Q: The target is large ribosomal subunit protein eL31 from Thermoplasma, and the binder is a nanobody, with each chain numbered straight through from its first residue.
Target sequence: MADETVAQEVIINVPLRDAKASSRKRRADTAVSILRNFVSKKMKIDKGKIWIDPKVSEKIWERGREHIPSKMSVKVIKLEEGTTEIIMP
Starting nanobody: QVQLVESGGGSVQAGGSLRLSCAASGSSVSDYIVGWYRQAPGKQRELVAAIGDGIQIYYADFVKGRFTISRDNAKNTVYLQMNSLKPEDTAVYYCKARRLVYSGSLRYDYYWGQGTQVTVSS
The structures are models, and every shift in binding discussed here is a prediction, not a measurement. In the first trial, what do three swaps do together: Asp53 to Met in CDR2, with Arg98 to Ile and Tyr108 to Trp in CDR3?

A: The trio scores below the running best, so the starting design stays. There, the nanobody's Asp53 rests against the target's Pro54. Arg98 packs on Leu79 and forms a salt bridge with Glu85. Tyr108 covers Glu4, Ile77, Leu79 and Glu85, hydrogen-bonds to Glu85, and pairs backbone to backbone with Glu4. With the swaps, the model settles on no reliable pose, so the new contacts can't be read. One likely factor is that Ile98 has no charge to offer Glu85, though the trial can't separate the three.

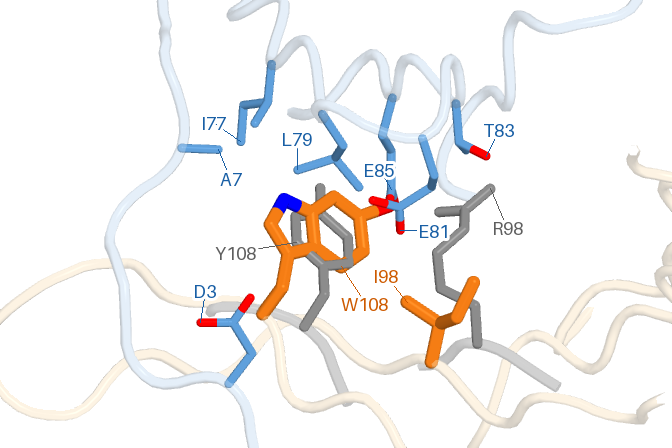
Tyr108 to Trp and Arg98 to Ile, old side chains gray and new ones orange, near the target's Leu79, Glu81 and Glu85 in blue. The close-ups each come from a single predicted structure, whose polar contacts are dashed; the discussion ignores those that don't recur across predictions.

Q: Next, Gln56 to Phe in CDR2 and Tyr102 to Trp in CDR3. What happens?

A: This pair also scores below the running best, and the starting design is kept. Gln56 is busy in that design: it hydrogen-bonds to the target's Arg36 and to the backbone of Ile52, and lies on Trp51. Tyr102 only grazes Ile87. No trustworthy pose emerges for the variant. Phe56 could still offer a ring to Trp51, but its side chain can't hydrogen-bond, which probably hurts. The part played by Trp102 is unknown.

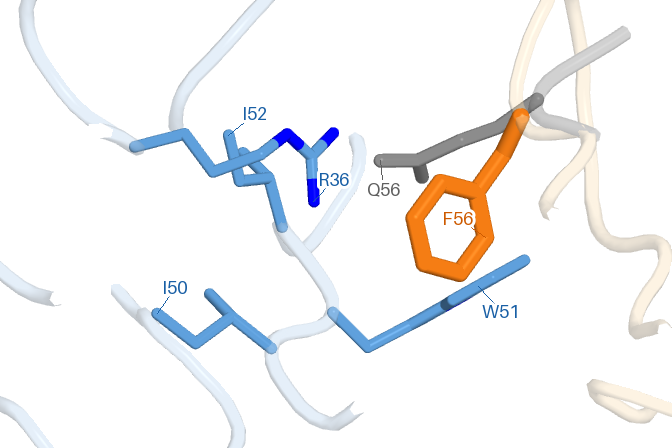
Gln56 to Phe, laid onto the earlier design's pose, beside the target's Arg36, Trp51 and Ile52.

Q: What if Tyr108 to Asp, in CDR3, is the only swap?

A: It scores below the running best, and nothing is carried forward. This time one residue is responsible. Tyr108 spreads a ring over Ile77 and Leu79 while also touching Glu4 and Glu85. Asp108 is smaller and negatively charged, and the likely trouble is repulsion from those two glutamates. The model finds no dependable pose to show where Asp108 would go.

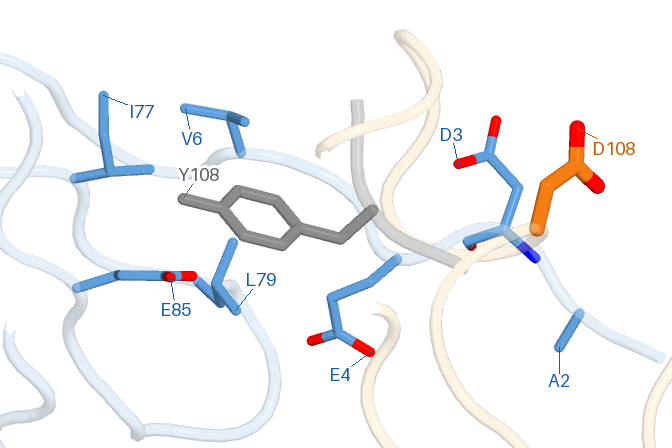
Tyr108 to Asp, laid onto the earlier design's pose, near the target's Glu4, Leu79 and Glu85.

Q: Now Ala50 to Gly and Tyr58 to His in CDR2, plus Tyr108 to Ser in CDR3?

A: Together they score below the running best, which remains the starting design. Ala50 and Tyr58 both pack on the target's Trp51, with Tyr58 reaching Gly48 too, and Tyr108 has the broad contacts already described. The variant's pose is too uncertain to interpret. Ser108 can hydrogen-bond but is probably too small to replace the tyrosine's ring. How much the two CDR2 swaps add can't be told.

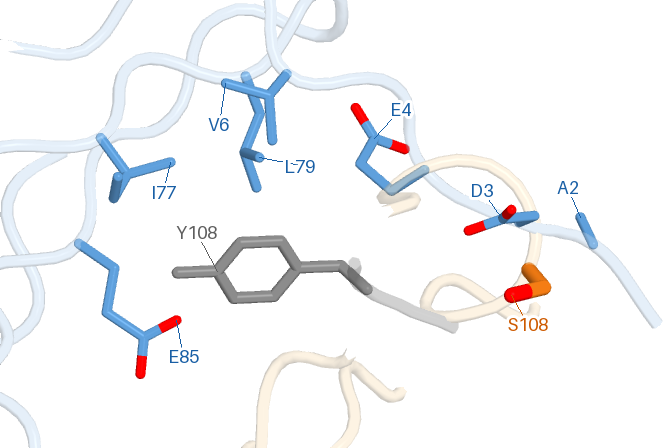
Tyr108 to Ser, laid onto the earlier design's pose, near the target's Glu4, Ile77, Leu79 and Glu85.

Q: Ala50 to Asn in CDR2 with Tyr111 to Thr in CDR3?

A: This trial scores level with the running best, so the starting design stays. Ala50 packs on the target's Trp51; Asn50 merely brushes Trp51, Glu81 and Thr83. Tyr111 packs on Met1, while Thr111 holds nothing steadily. Elsewhere, Gln56 loses its hydrogen bond to Arg36 and Lys96 its salt bridge with Glu81, but Tyr102 gains a hydrogen bond to the target's Asp53 and packs on Lys55. Those gains may offset the losses, though the contacts don't settle it.

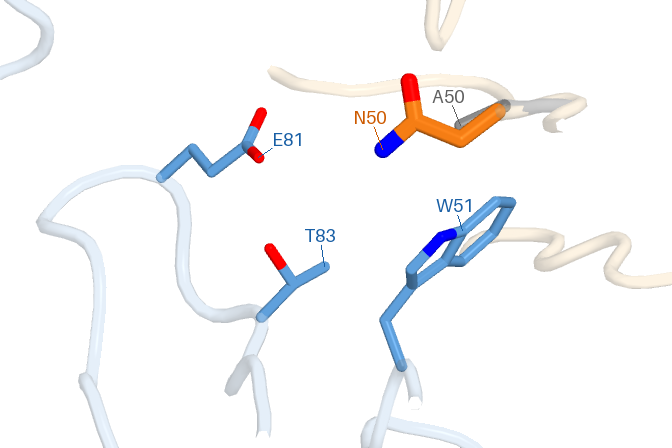
Ala50 to Asn, with the old nanobody laid onto the new pose, near the target's Trp51, Glu81 and Thr83.

Q: Then Ile33 to Gly in CDR1, with Lys96 to Thr and Leu100 to Asp in CDR3?

A: The set scores below the running best, and the starting design holds its place. It takes away three different contacts: Ile33 packing on the target's Trp51, Lys96 in a salt bridge with Glu81, and Leu100 packing on Ile87. The model commits to no pose for the variant. Asp100 would set a charge where a greasy side chain meets Ile87, a plausible cost, but the three effects are not separated.

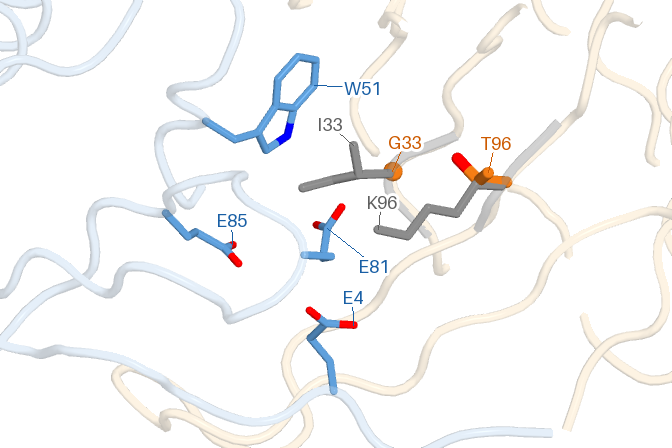
Ile33 to Gly and Lys96 to Thr, laid onto the earlier design's pose, near the target's Trp51, Glu81 and Glu85.

Q: What does Tyr58 to Leu do by itself in CDR2?

A: It scores about even with the running best and isn't carried forward. Tyr58 packs on the target's Gly48 and Trp51; Leu58 packs on Lys49 and Trp51. A greasy side chain therefore still meets the tryptophan, which may be why little changes. In CDR3, Tyr108 loses its backbone pairing and packing with Glu4, while the nanobody's Tyr37 comes to rest on Glu81.

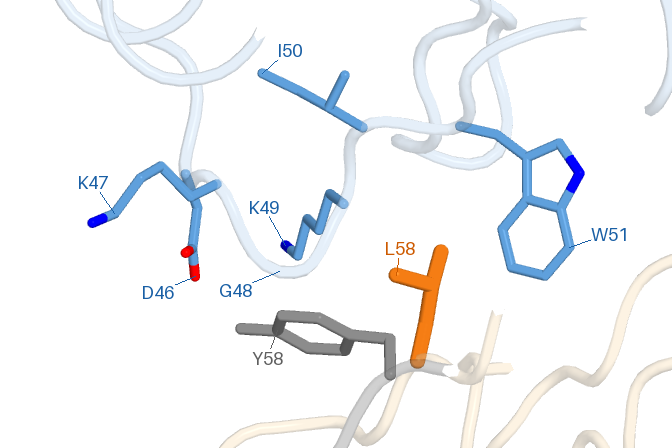
Tyr58 to Leu, near the target's Gly48, Lys49 and Trp51.

Q: Ile51 to Trp and Asp53 to Ile in CDR2, along with Tyr108 to His in CDR3?

A: Again the result scores level with the running best, which stays put. Trp51 of the nanobody only skims the target's own Trp51, as Ile51 did, and Ile53 still packs on Pro54. His108 keeps no lasting contact. The whole pose moves, however: Leu100 now packs on the target's Asp53 and Glu85, and Val101 on Leu79, while Arg98 leaves Leu79 and Leu106 leaves Ile77 and Ile87. The new contacts may compensate for the lost ones, so this doesn't show that histidine suits position 108.

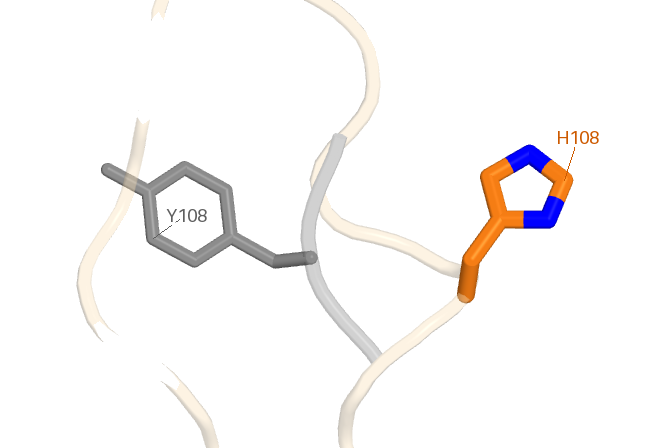
Tyr108 to His, with the old nanobody laid onto the new pose; no target residue is close enough to be drawn.

Q: Ser103 to Gly and Tyr110 to Ala, both in CDR3?

A: They score the same as the running best, give or take, so the starting design continues. Tyr110 packs on the target's Ala2, Asp3 and Glu4, and pairs backbone to backbone with Ala2. Ala110 keeps that pairing and its contact with Glu4. The pairing needs no large side chain, which may explain why the trim is tolerated. Gly103 lightly touches Glu9 and Ile77, where Ser103 had no steady partner.

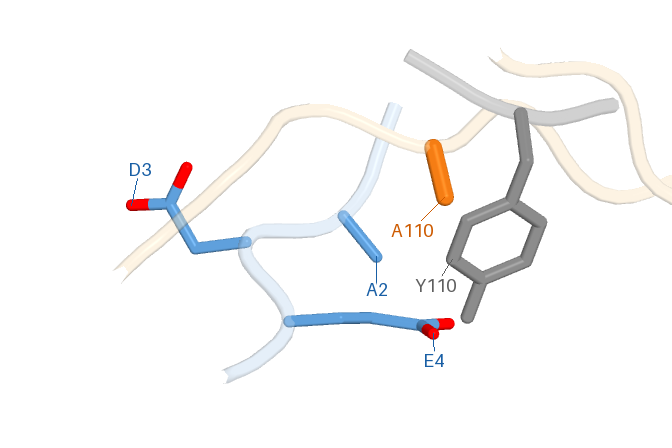
Tyr110 to Ala in the starting design, near the target's Ala2, Asp3 and Glu4.

Q: Three more in CDR3: Arg98 to Leu, Leu106 to Asp and Tyr110 to Met?

A: They score below the running best, leaving the starting design in place. Arg98 loses the charge that pairs with the target's Glu85, Leu106 gives up a greasy contact with Ile77 and Ile87, and Tyr110 gives up its ring beside Ala2, Asp3 and Glu4. The variant's pose can't be relied on. Leu98 could still pack on Leu79 but can't form the salt bridge, a likely part of the loss. The individual shares stay unknown.

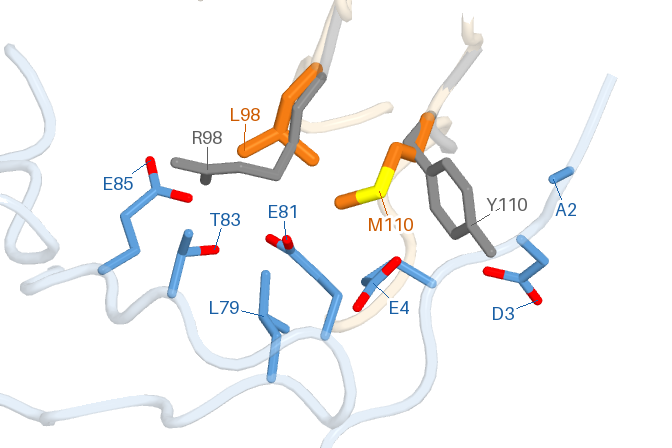
Arg98 to Leu and Tyr110 to Met, laid onto the earlier design's pose, near the target's Asp3, Leu79 and Glu85.

Q: Ile33 to Pro in CDR1, with Leu106 to Arg and Tyr111 to Asn in CDR3?

A: This one scores below the running best, and the starting design is still the base. Ile33 packs on the target's Trp51, Leu106 on Ile77 and Ile87, and Tyr111 on Met1. All three are replaced at once, and the model offers no firm pose. Nothing here shows which swap does the damage, so Arg106 can't be judged from this trial.

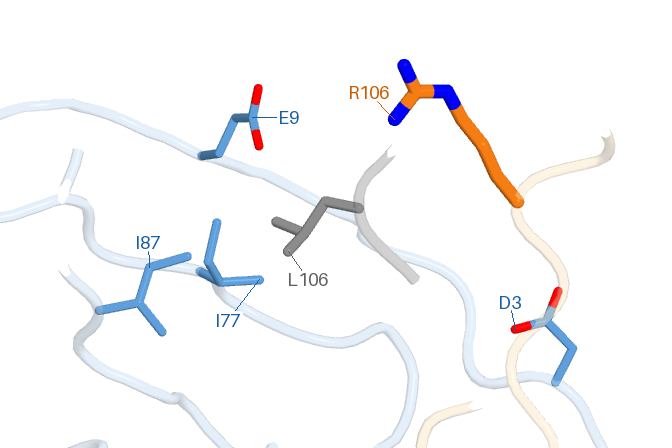
Leu106 to Arg, laid onto the earlier design's pose, near the target's Glu9, Ile77 and Ile87.

Q: A single swap in CDR2, then: Gly52 to Phe?

A: It scores far above the running best and becomes the new one. Gly52 barely reaches the target's Trp51, whereas Phe52 packs on both Trp51 and Pro54. The likely reason is the broad aromatic surface that glycine lacks. CDR3 rearranges too: Leu106 leaves Ile77 and Ile87, and Tyr108 loses its hydrogen bond to Glu85, but Leu100 packs on the target's Asp53 and Glu85, and Val101's backbone hydrogen-bonds to Glu85.

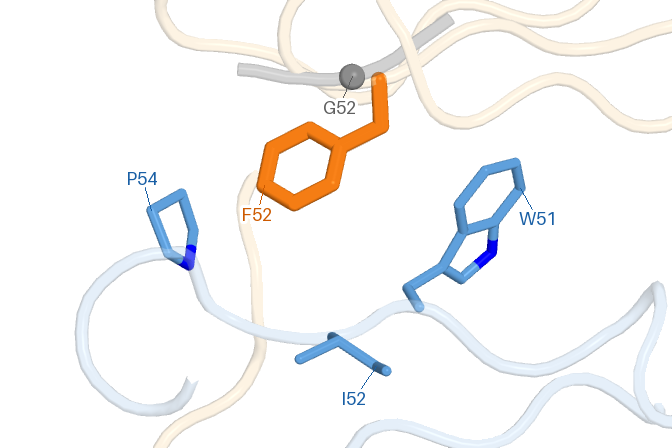
Gly52 to Phe, near the target's Trp51, Ile52 and Pro54.

Q: With Phe52 in place, what do Ser103 to Gly and Tyr110 to Ala do?

A: The pair scores above the running best this time, and both swaps are carried forward with Phe52. Ala110 keeps only the packing on the target's Glu4, letting go of Ala2 and Asp3. Gly103 touches Glu9 and Ile77 as lightly as Ser103 did. Tyr108's side chain gains a hydrogen bond to the backbone of Asp3 but loses one to Glu4, and Arg107 loses a salt bridge with Asp3. These contacts don't explain the gain.

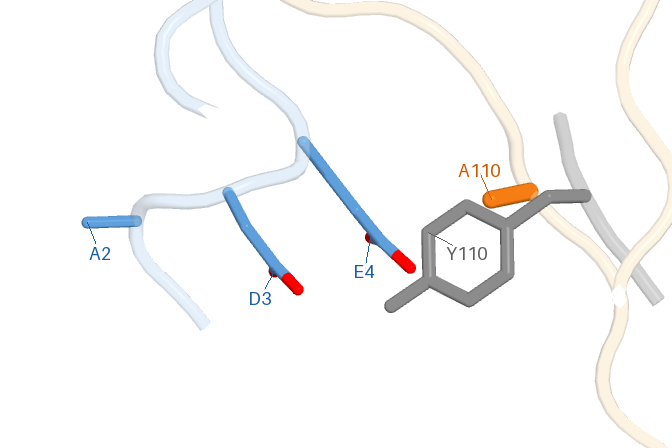
Tyr110 to Ala in the design carrying Phe52, near the target's Ala2, Asp3 and Glu4.

Q: Asp53 to Lys in CDR2 and Arg98 to Val in CDR3?

A: They score far below the running best, which is unchanged. In this design Arg98 packs on the target's Leu79, forms salt bridges with Glu81 and Glu85, and hydrogen-bonds to Thr83. Val98 keeps only the Leu79 contact. Lys53 does gain packing on Trp51 and a backbone hydrogen bond to it, but the pose shifts, and Ile33 and Ala50 come off Trp51. Losing arginine's positive charge beside two glutamates is a likely cause, though Lys53 may share the blame.

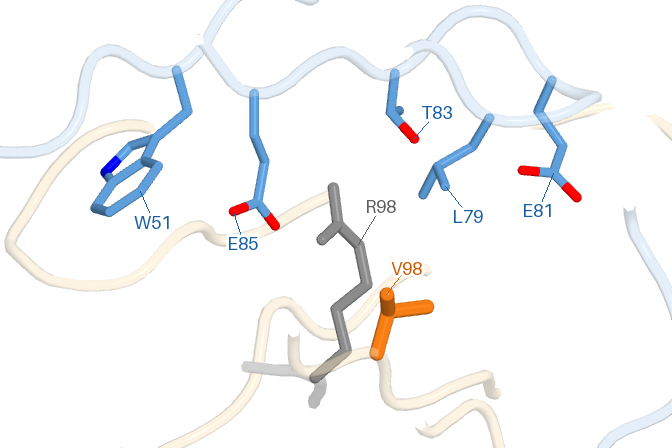
Arg98 to Val, near the target's Leu79, Glu81, Thr83 and Glu85.

Q: Leu100 to Pro, Leu106 to Arg and Asp109 to Arg, all in CDR3?

A: The three score above the running best and are all carried forward. Asp109 has no steady contact, but Arg109 packs on the target's Met1 and forms a salt bridge with Asp3, a charge match that may help. Pro100 packs on Trp51 instead of the target's Asp53 and Glu85. Arg106 keeps the backbone pairing with Val6 that Leu106 has in this design. In CDR2, the nanobody's Asp53 gains a hydrogen bond to Trp51 and Gln56 one to Arg36. The credit can't be divided.

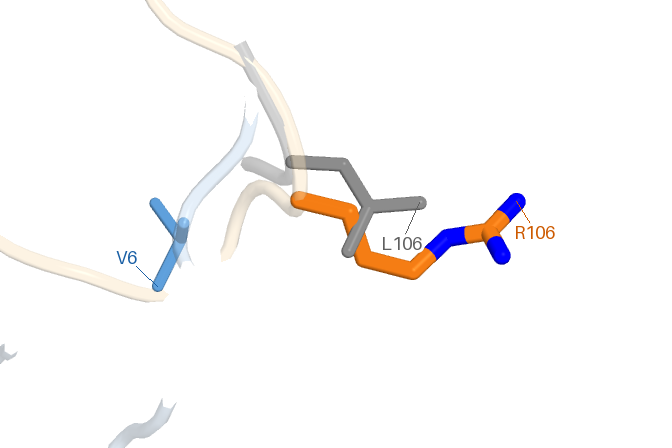
Leu106 to Arg, near the target's Val6.

Q: Gly54 to Ala in CDR2, with Tyr102 to Pro and Ser105 to Arg in CDR3?

A: These score above the running best, so they join it. The contacts hardly account for that. Ala54 has no steady partner, just like Gly54. Tyr102 packs on the target's Ile87, while Pro102 only touches Ile77 and Ile87 lightly. Arg105 stays as loosely placed near Val6 and Glu9 as Ser105 was. The gain belongs to the set, with no clear source.

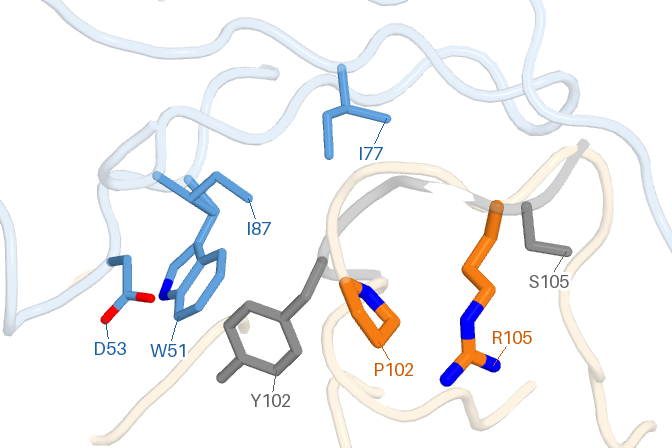
Tyr102 to Pro and Ser105 to Arg, with the target's Trp51, Asp53, Ile77 and Ile87.

Q: Arg105 to Gln, Arg106 to Gly and Tyr108 to Ile in CDR3?

A: They score far below the running best, which keeps its own residues. Gln105 and Gly106 hold the same contacts as the arginines, including position 106's backbone pairing with the target's Val6. Position 108 changes more. Tyr108 hydrogen-bonds through its side chain to Glu4 and to the backbone of Glu81, and packs on Glu4, Thr5 and Leu79. Ile108 keeps the backbone pairing and packing with Glu4 alone. Its inability to hydrogen-bond through its side chain probably matters, but the other swaps aren't cleared.

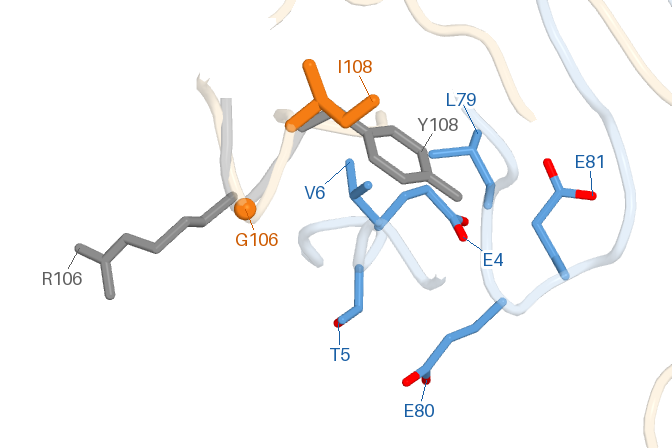
Tyr108 to Ile and Arg106 to Gly, near the target's Glu4, Val6, Leu79 and Glu81.

Q: Asp53 to Ser in CDR2 and Gly104 to Asp in CDR3?

A: The pair scores far below the running best, so neither is kept. Asp53 hydrogen-bonds to the target's Trp51, and Gly104's backbone hydrogen-bonds to Glu9. The variant gives no clear pose. Asp104 would bring a negative charge close to Glu9, a likely source of repulsion, but the effect of Ser53 isn't isolated.

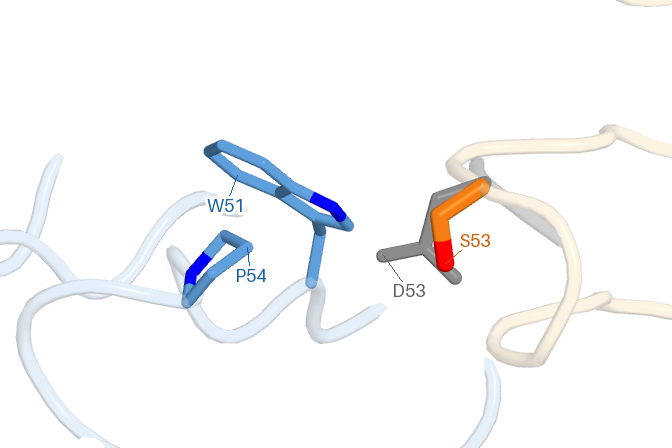
Asp53 to Ser, near the target's Trp51 and Pro54.

Q: And Tyr108 to Arg with Arg109 to Trp, in CDR3?

A: This scores far below the running best, which stands. Arg108 gains a salt bridge with the target's Glu9 and keeps the backbone pairing with Glu4, but loses the tyrosine's packing on Leu79 and its hydrogen bond to Glu81's backbone. Trp109 packs on Met1 and Ala2, yet being uncharged it can't keep Arg109's salt bridge with Asp3, which may be part of the cost. Gly104 also loses its backbone hydrogen bond to Glu9.

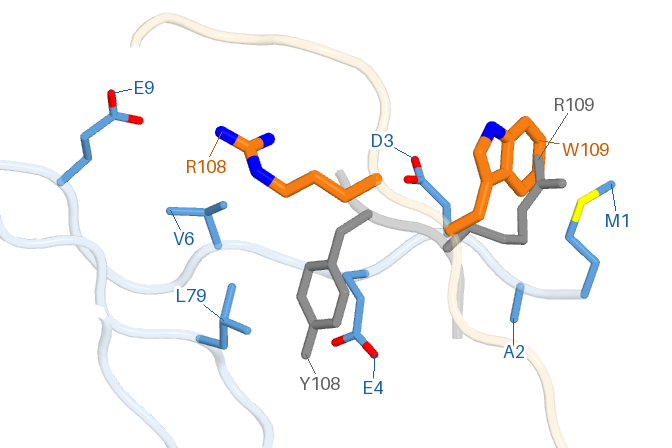
Tyr108 to Arg and Arg109 to Trp, near the target's Met1, Asp3, Glu4, Glu9 and Leu79.

Q: Which design comes out on top overall?

A: The one carrying Phe52, Ala54, Pro100, Pro102, Gly103, Arg105, Arg106, Arg109 and Ala110. It scores far above the start, though whether it really binds is unknown.
Final nanobody: QVQLVESGGGSVQAGGSLRLSCAASGSSVSDYIVGWYRQAPGKQRELVAAIFDAIQIYYADFVKGRFTISRDNAKNTVYLQMNSLKPEDTAVYYCKARRPVPGGRRRYRAYWGQGTQVTVSS

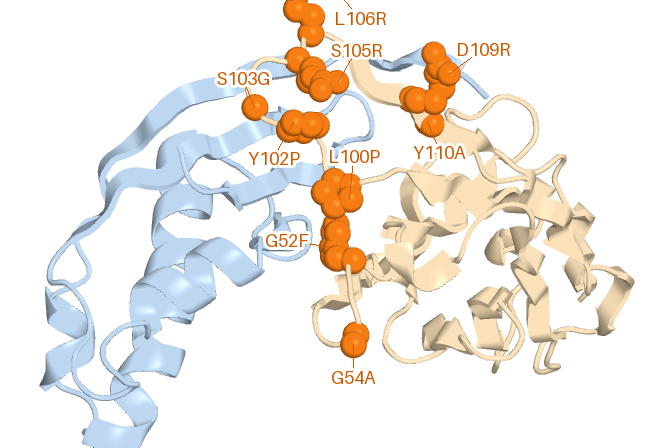
The whole final complex, target pale blue and nanobody pale orange, with side chains that differ from the start as orange spheres.

Q: So what does this target want from a binder?

A: The predictions favor a flat, greasy CDR2 surface against the target's Trp51. Phe at 52 is the clearest lesson, since it was swapped alone. Tyr58 can become Leu at little predicted cost. Keep Gln56 for its hydrogen bonds, and Ile33, whose replacements fared worse only in mixed sets.

In CDR3, the target's acidic residues favor positive charge. Arg98 faces Glu81 and Glu85, and every set that replaced it with a greasy residue scored lower. Arg109 suits Asp3, though it arrived with other swaps. Tyr108 combines a ring with hydrogen bonding. Asp there fails alone, and Trp, Ser, Ile and Arg fail in company; His merely broke even in a shifted pose.

Position 110 can be small, since Ala keeps the backbone pairing. Position 106 depends on its surroundings: Arg sits in both a losing and a winning set. Avoid new negative charge near Glu4, Glu9 and Glu85, and be cautious at position 53, where Lys and Ser both appear in sets that scored far lower.